# Side-chain swaps in a minibinder against a plant mTERF-related protein

The target was a mitochondrial transcription termination factor-related protein from the mallow family, Malvaceae, or possibly one domain of it.

Target sequence: MGFDPLLPKFLFAVVVFRKISKPAIERKFEVYKKWGWSEKEIWEAFRRYPGIVLEEKIAGIMDFLVNEMGFESSLLANQPFLLARSLEKRIVPRGLFAQDLLSQGLIKSFGLSALFNTSEMVFVERFVNRYEDKAAELLSLYKEKTNLAVGGTYRSGYL

Starting minibinder, 64 residues: MSARRRRYRSLTLSEFLDFFYSKLRLADRYERLARRSPRLRRRALRAARRAIRELYDAFYASGQ

In silico complex, binder last:
């Protein structure tokens, strides 16, 4: 019997369907539709990560990434695991910090994966320690963004 | 591509959900029957496995 790489994802989907009703799934799909995802995009995102219908911070994450950071909503449909990331511990602090780097001219652009799909160690190395003469200042700034987000000072319009 | 896979590809999201929940409930009923009836256990487990295979096929074939 050969390994079927599709089986674990299907079994996870079955677990999801057993946890949540059809009307509840449909309500979650409507949230994604309001953010501009087509039915095809929702379906592809669900197949990649069935947990998108269990996530509770969809509007907060989408609002921050689309309206604050300027990412296209369809780009987020291609990376649905981002919806599993902590809004307060990862998305907001890394996003706000990256915006500060952009405004200071330390970076020219940023991408979803480089910001949000890297470990804390890799993120700090890449976006803080890279600028040796500013590293202590930048680390303090980054920790400040984290403290504000975790403490609940920053608010999305949908929180 | 089989006729069944072509059918699954044409389903809307709502139709797919109806199909999926219906087949999942059917599989669960057969699994319960297998636990409660030694006489029917083998046939009930086969029916449950068939329903699960259909769910697998529909999950990966559906897409609007």
């Amino acid at each position: 019997m050969g390994f079927d790489p599709l089986l674990p994802k299907f079994l996870f989907a079955v677990v999801v369907f057993r946890k949540i009703s059809k009307p509840a799934i449909e309500r979650k799909f409507e949230v994604y539709k309001k953010w501009g995802w087509s039915e095809k995009e929702i379906w592809e995102a669900f197949r990649r990560y069935p947990g998108i219908v269990l996530e509770e911070k969809i509007a907060g994450i989408m609002d921050f990434l689309v309206n604050e950071m300027g990412f296209e909503s369809s780009l987020l449909a291609n990376q649905p695991f981002l919806l599993a990331r902590s809004l307060e511990k990862r998305i907001v602090p890394r996003g706000l910090f990256a915006q500060d780097l952009l405004s200071q001219g330390l970076i020219k652009s940023f991408g979803l994966s480089a910001l949000f799909n890297t470990s804390e160690m890799v993120f700090v190395e890449r976006f803080v320690n890279r600028y040796e003469d500013k590293a202590a200042e930048l680390l303090s700034l980054y920790k400040e963004k984290t403290n504000l987000a975790v403490g609940g000072t920053y608010r999305s319009g949908y929180l | 591509m089989s006729a069944r896979r072509r059918r699954y590809r044409s389903l809307t999201l709502s139709e797919f959900l109806d199909f999926f929940y219906s087949k999942l409930r059917l599989a669960d009923r057969y699994e319960r029957l297998a636990r409660r009836s030694p006489r029917l256990r083998r046939r009930a487990l086969r029916a449950a496995r068939r329903a699960i295979r259909e769910l697998y096929d529909a999950f990966y074939a559906s897409g609007q």

The site on the target was mostly helical. It combined nonpolar residues, including L6, F10, F17, F29 and W43, with charged ones such as R18, K22, E26 and R47. The binder faced it with its second and third helices and its C-terminal loop. All structures and binding effects described here were computed, not measured, and however plausible, they remain predictions.

1. The first design combined D18Q in the binder's second helix with G63F in its terminal loop, and it came out level with the start in the prediction. Glutamine still lay against target K22 but lacked the charge for the aspartate's salt bridge. Phenylalanine settled against target E39, K40 and W43, where glycine had made almost no contact. A loss may have offset a gain, or neither mattered much. Neither swap was kept.

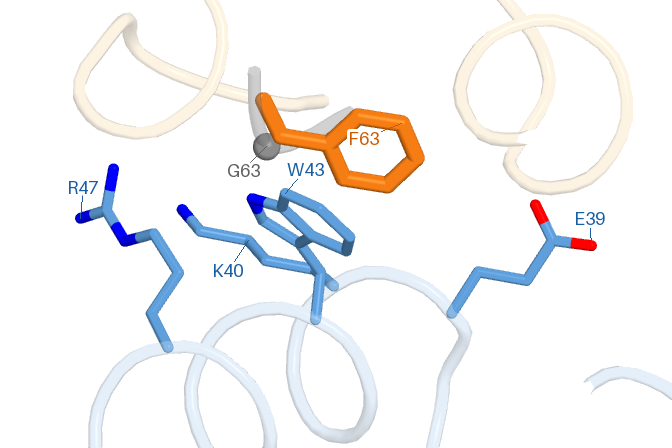
G63F is shown near target E39, K40, W43 and R47, with the old side chain gray, the new one orange and target residues blue. Here and below, any dashes link polar atoms that lie close in one sampled model; the description keeps to bonds found in a majority of the models.

2. I52Y and Y60R, both in the binder's third helix, were together favored by the calculation over the start. Isoleucine had rested on target F10, whereas the longer, hydroxyl-tipped tyrosine hydrogen-bonded to target R18. Arginine at position 60 stayed against target L6 but gave up the old tyrosine's other contacts, including hydrogen bonds to the target backbone. The new link to R18 may have helped, although the two effects could not be separated. Both swaps were carried forward.

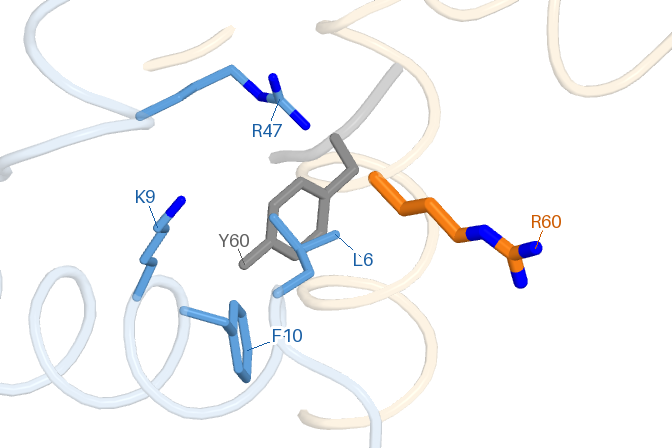
Y60R is shown with target L6, K9, F10 and R47.

3. With D18P in the second helix and S62R in the terminal loop, the binder came out behind the best design so far. Proline lost the salt bridge to target K22, and it tends to strain helices because its backbone cannot donate a hydrogen bond. Arginine traded the serine's contacts with target W43 for a salt bridge to target E44, but also approached the target's positive R47. Either strain or repulsion could have explained the result, and both swaps were dropped.

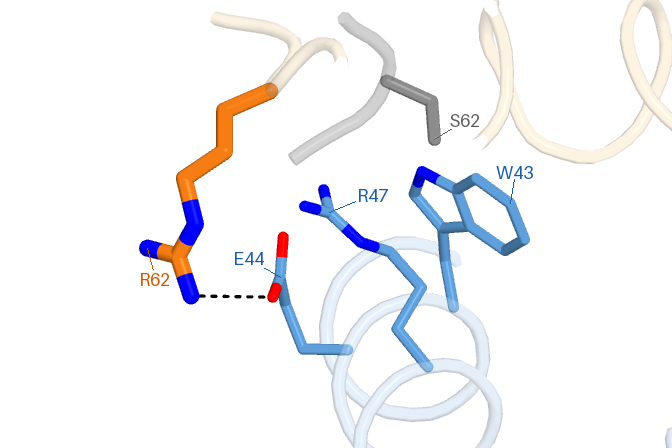
S62R appears beside target W43, E44 and R47.

4. Y56W, in the binder's third helix, left the prediction about where it was. Tyrosine had hydrogen-bonded to target D4 while covering target L6, L7 and F10. Tryptophan touched the same residues without that bond, which suggested that a broad aromatic face could serve here without the hydroxyl. The tyrosine stayed.

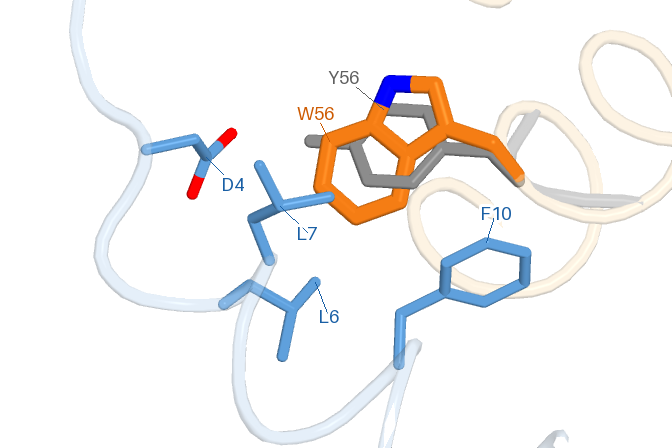
Y56W is drawn among target D4, L6, L7 and F10.

5. The single swap S62V, in the binder's terminal loop, came out ahead in the prediction. Serine had touched target W43 and hydrogen-bonded to it. Valine kept the contact without that bond, and its backbone bonded to target R47. Elsewhere, binder F16 came to rest on target F17 and W43. A small nonpolar side chain probably suited the tryptophan ring better than a hydroxyl did. This became the best design so far, carrying I52Y, Y60R and S62V.

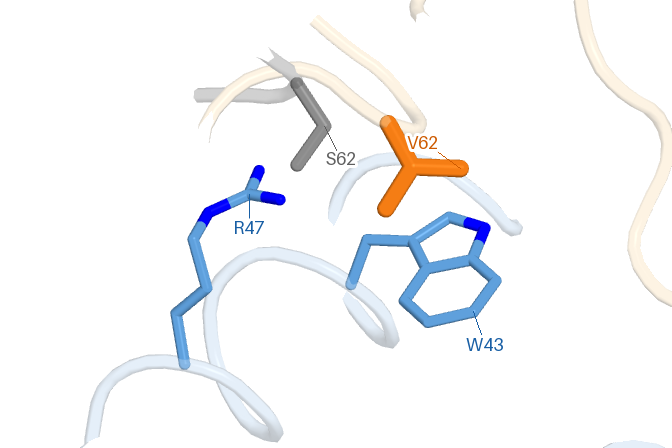
S62V is shown next to target W43 and R47.

6. The calculation strongly disfavored F16M in the second helix paired with Y52E in the third. Methionine reached target W43 but not F17, both of which the phenylalanine had touched. Glutamate only grazed target F10 and did not replace the tyrosine's bond to target R18, despite its complementary charge. Removing two rings from a largely nonpolar interface was the likely cost, and the pair was discarded.

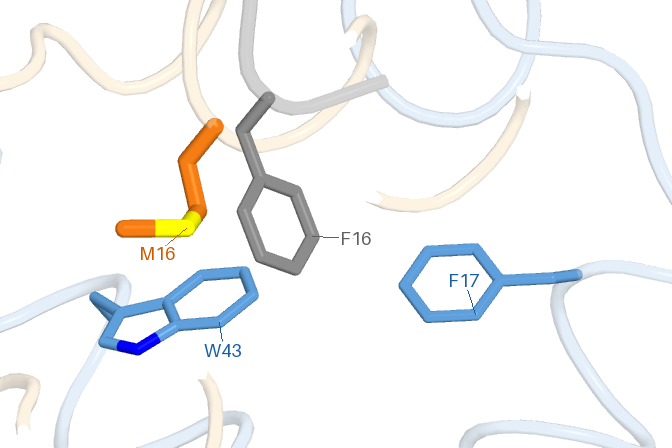
F16M appears with target F17 and W43.

7. A design with Y21W in the second helix tied with the best design so far. Tryptophan kept the tyrosine's hydrogen bond to the backbone of target F17, lost the one to target I20, and spread onto target S21 and I25. The wider footprint brought no predicted benefit, so tyrosine was retained.

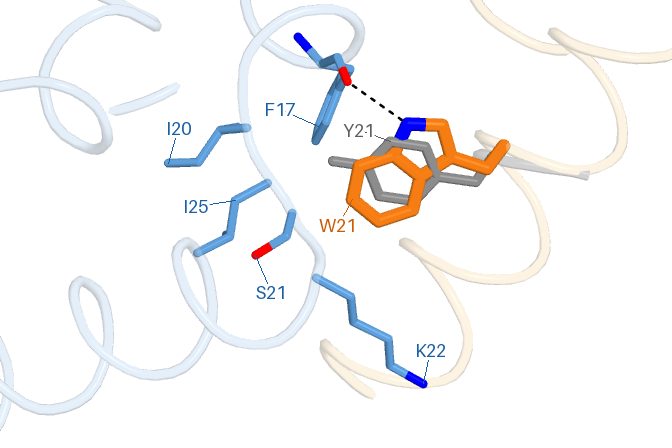
Y21W is drawn with target F17, I20, S21, K22 and I25.

8. A61V, at the end of the binder's third helix, was neither favored nor disfavored. Alanine and valine alike only brushed target R47, so the added bulk apparently had little to act on. The swap was not taken up.

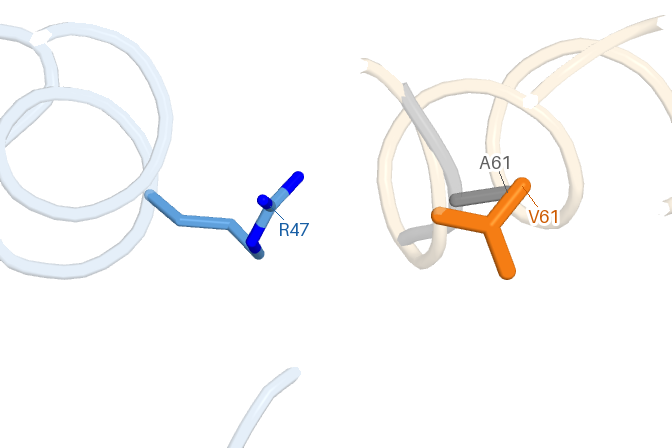
A61V is shown near target R47.

9. Two second-helix swaps, F16S and L24Q, put the binder behind in the prediction. Serine still met target W43 but no longer reached F17. Leucine had lain across target V14 and R18, while glutamine held only R18. Each swap put a polar group where a nonpolar one had covered the target, so either could have contributed. Neither was kept.

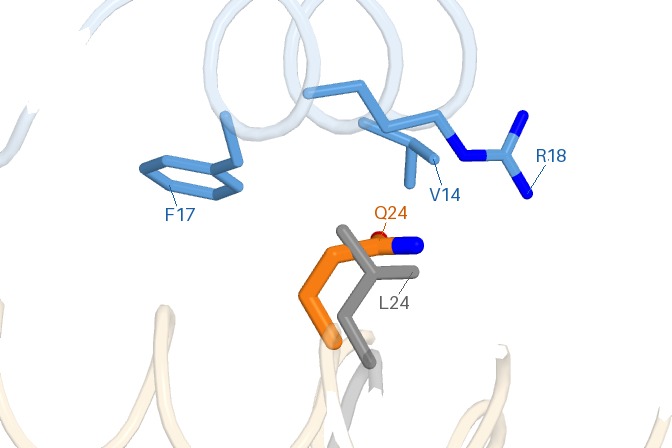
L24Q appears alongside target V14, F17 and R18.

10. D28Q in the second helix, together with Q64D at the binder's C-terminus, was disfavored by the calculation. The aspartate at position 28 had formed a salt bridge with target R18, which the neutral glutamine hardly reached. Position 64 only skimmed the target before and after. The lost charge pair was therefore the likelier cause, though it was not tested alone. Both swaps were left behind.

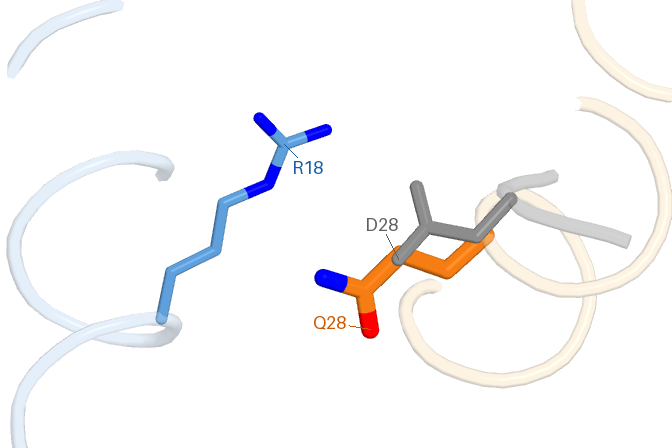
D28Q is shown with target R18.

11. The next design carried F16L in the second helix and Q64N at the terminus, and it came out behind the best design so far. Leucine, like methionine and serine before it, touched target W43 but missed F17. Asparagine gained a backbone hydrogen bond with target E44. Since leucine is also hydrophobic, the result hinted that position 16 needed the size or flatness of a ring. The pair was set aside.

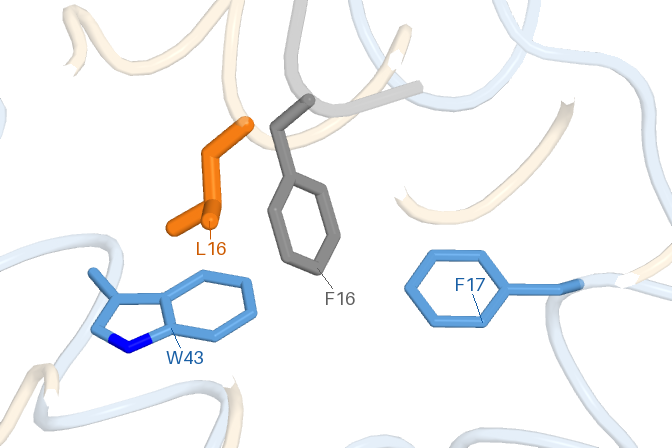
F16L is drawn beside target F17 and W43.

12. Y21E, in the binder's second helix, made little difference to the prediction. Tyrosine had leaned on target F17 and K22 and hydrogen-bonded to the target backbone, yet glutamate made no lasting contact at all. The contacts did not explain why so much could be lost without penalty. The tyrosine remained in place.

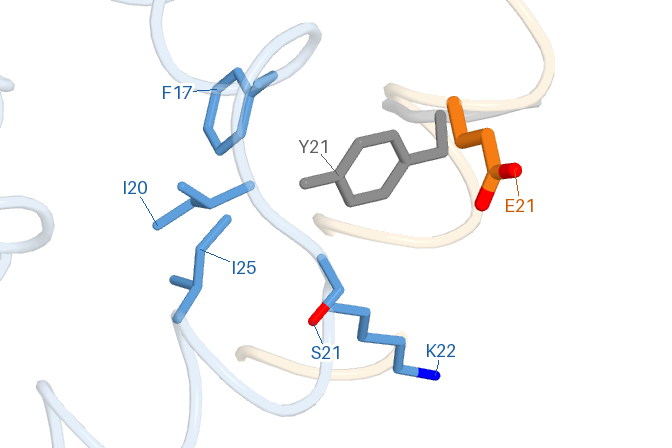
Y21E appears with target F17, I20, S21, K22 and I25.

13. The calculation disfavored V62T in the binder's terminal loop. Threonine has nearly the shape of valine, with a hydroxyl in place of one methyl group. It restored the hydrogen bond to target W43 that serine had made and lost the backbone bond to target R47. This close comparison supported the idea that a nonpolar group served better here than a hydrogen-bonding one, and valine was kept.

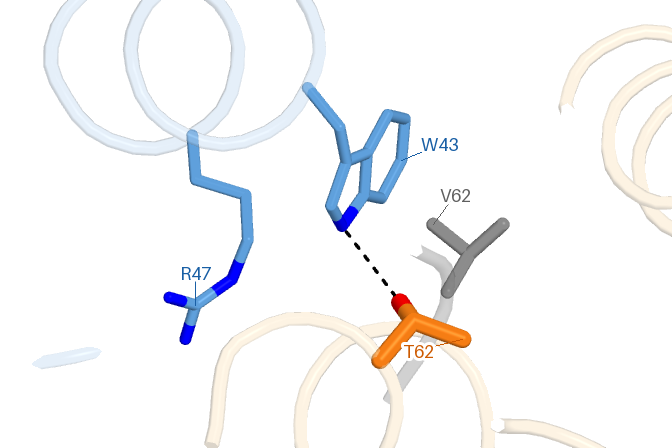
V62T is shown beside target W43 and R47.

14. With Y52W in the third helix, the design came out even with the best design so far. The tyrosine by now both rested on target F10 and bonded to target R18. Tryptophan kept F10, lost the bond and reached target V14, which binder L24 stopped touching. Contact seemed to have been redistributed with no net gain, and the swap was not adopted.

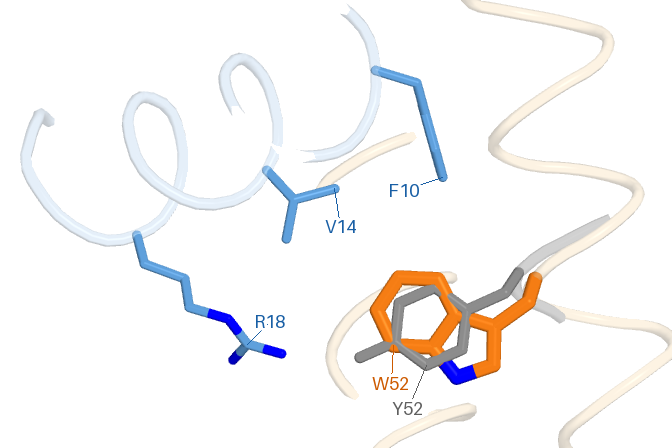
Y52W is drawn with target F10, V14 and R18.

15. L13M in the second helix and Y52F in the third together left the prediction essentially unchanged. Methionine took the leucine's place against target E26, F29 and W43 and added a backbone hydrogen bond with target E39. Phenylalanine stayed on target F10 but had no hydroxyl for R18, again suggesting that this bond was dispensable. Binder F16 also slipped off target F17, so that contact alone probably did not explain the earlier results at position 16. Neither swap went forward.

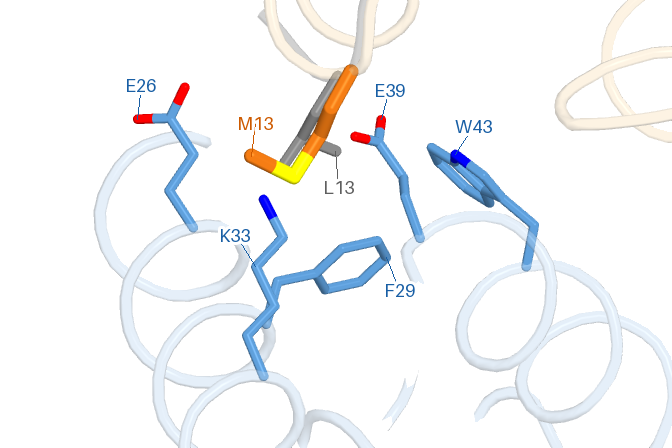
L13M appears among target E26, F29, K33, E39 and W43.

16. F20L and D28Q, both in the binder's second helix, came out far behind in the prediction. Phenylalanine had spanned target F10, V14 and F17, while the smaller leucine kept only F17 of these and touched W43 instead. Glutamine again forfeited the salt bridge to target R18. The setback exceeded that of the other design with D28Q, which pointed to an added cost from losing the ring, without isolating it. Both swaps were dropped.

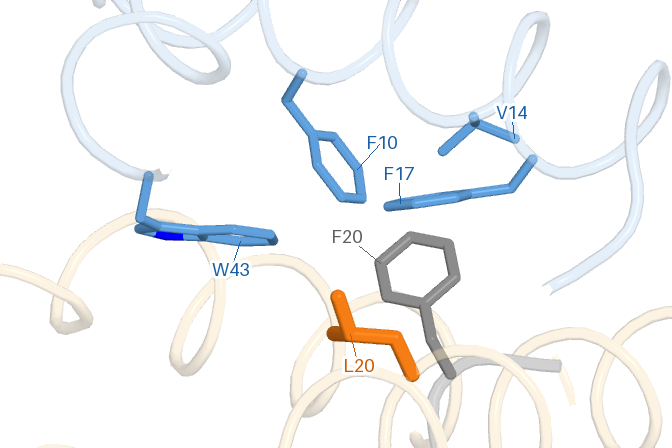
F20L is shown with target F10, V14, F17 and W43.

17. The third-helix pair R53L and F59D was heavily disfavored by the calculation. Position 53 had no stable contact with the target in either form. Binder F59, however, had nestled among target L6, K9, F10, A13, F46 and R47, and aspartate retained only F10. A short, charged group in this largely nonpolar pocket probably did most of the damage, although R53L might have affected the binder's own helix. Neither was retained.

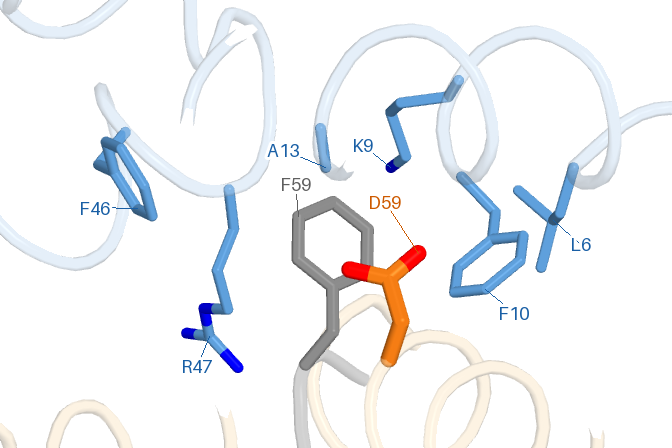
F59D is drawn among target L6, K9, F10, A13, F46 and R47.

18. D18E, in the binder's second helix, came out level with the best design so far. Glutamate, with the same charge on a longer side chain, lay against target K22 without forming the aspartate's salt bridge. As in the design with D18Q, losing that bridge carried no evident predicted cost. The aspartate stayed.

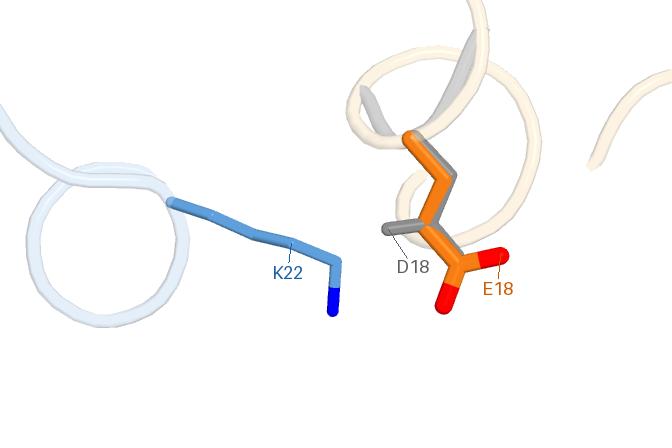
D18E appears next to target K22.

The best design overall was design 5, which carried I52Y, Y60R and S62V. It came out far ahead of the start in the prediction, and its interface was modelled with confidence.

Final sequence: MSARRRRYRSLTLSEFLDFFYSKLRLADRYERLARRSPRLRRRALRAARRAYRELYDAFRAVGQ

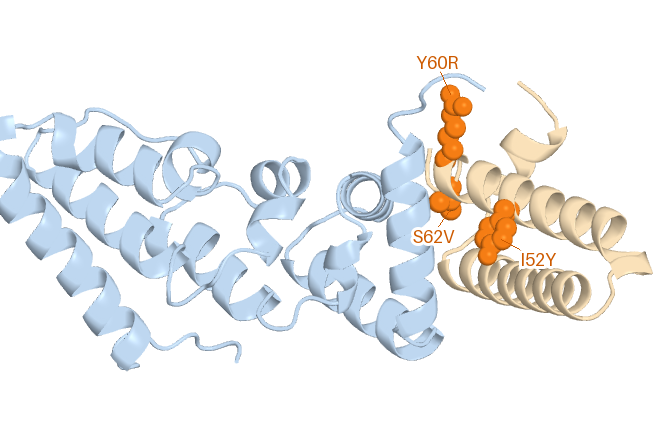
The whole final complex is shown with the target pale blue, the binder pale orange and the side chains that differ from the start as orange spheres.

Against this target, the predictions favored aromatic side chains over the nonpolar surface: binder F59 in the pocket around target F10, A13 and F46, binder F20 across target F10, V14 and F17, and binder F16 by target F17 and W43. Every design that replaced one of these rings fell behind, although each carried a second swap. Binder L13, L17, L24 and L55 supplied the surrounding nonpolar contact. Tyrosine, tryptophan or phenylalanine served at binder position 52, and tyrosine or tryptophan at 56.

The clearest single preference was for a small nonpolar residue at binder position 62, beside target W43, where valine was favored over serine and threonine. An acidic residue at position 28, facing target R18, also appeared useful, whereas the salt bridge from position 18 to target K22 seemed optional and positions 21 and 61 tolerated the swaps tried. The calculation argued against smaller or polar replacements for the three phenylalanines and, on the evidence of paired swaps only, against glutamate at 52, glutamine at 24, proline at 18 and arginine at 62 near target R47.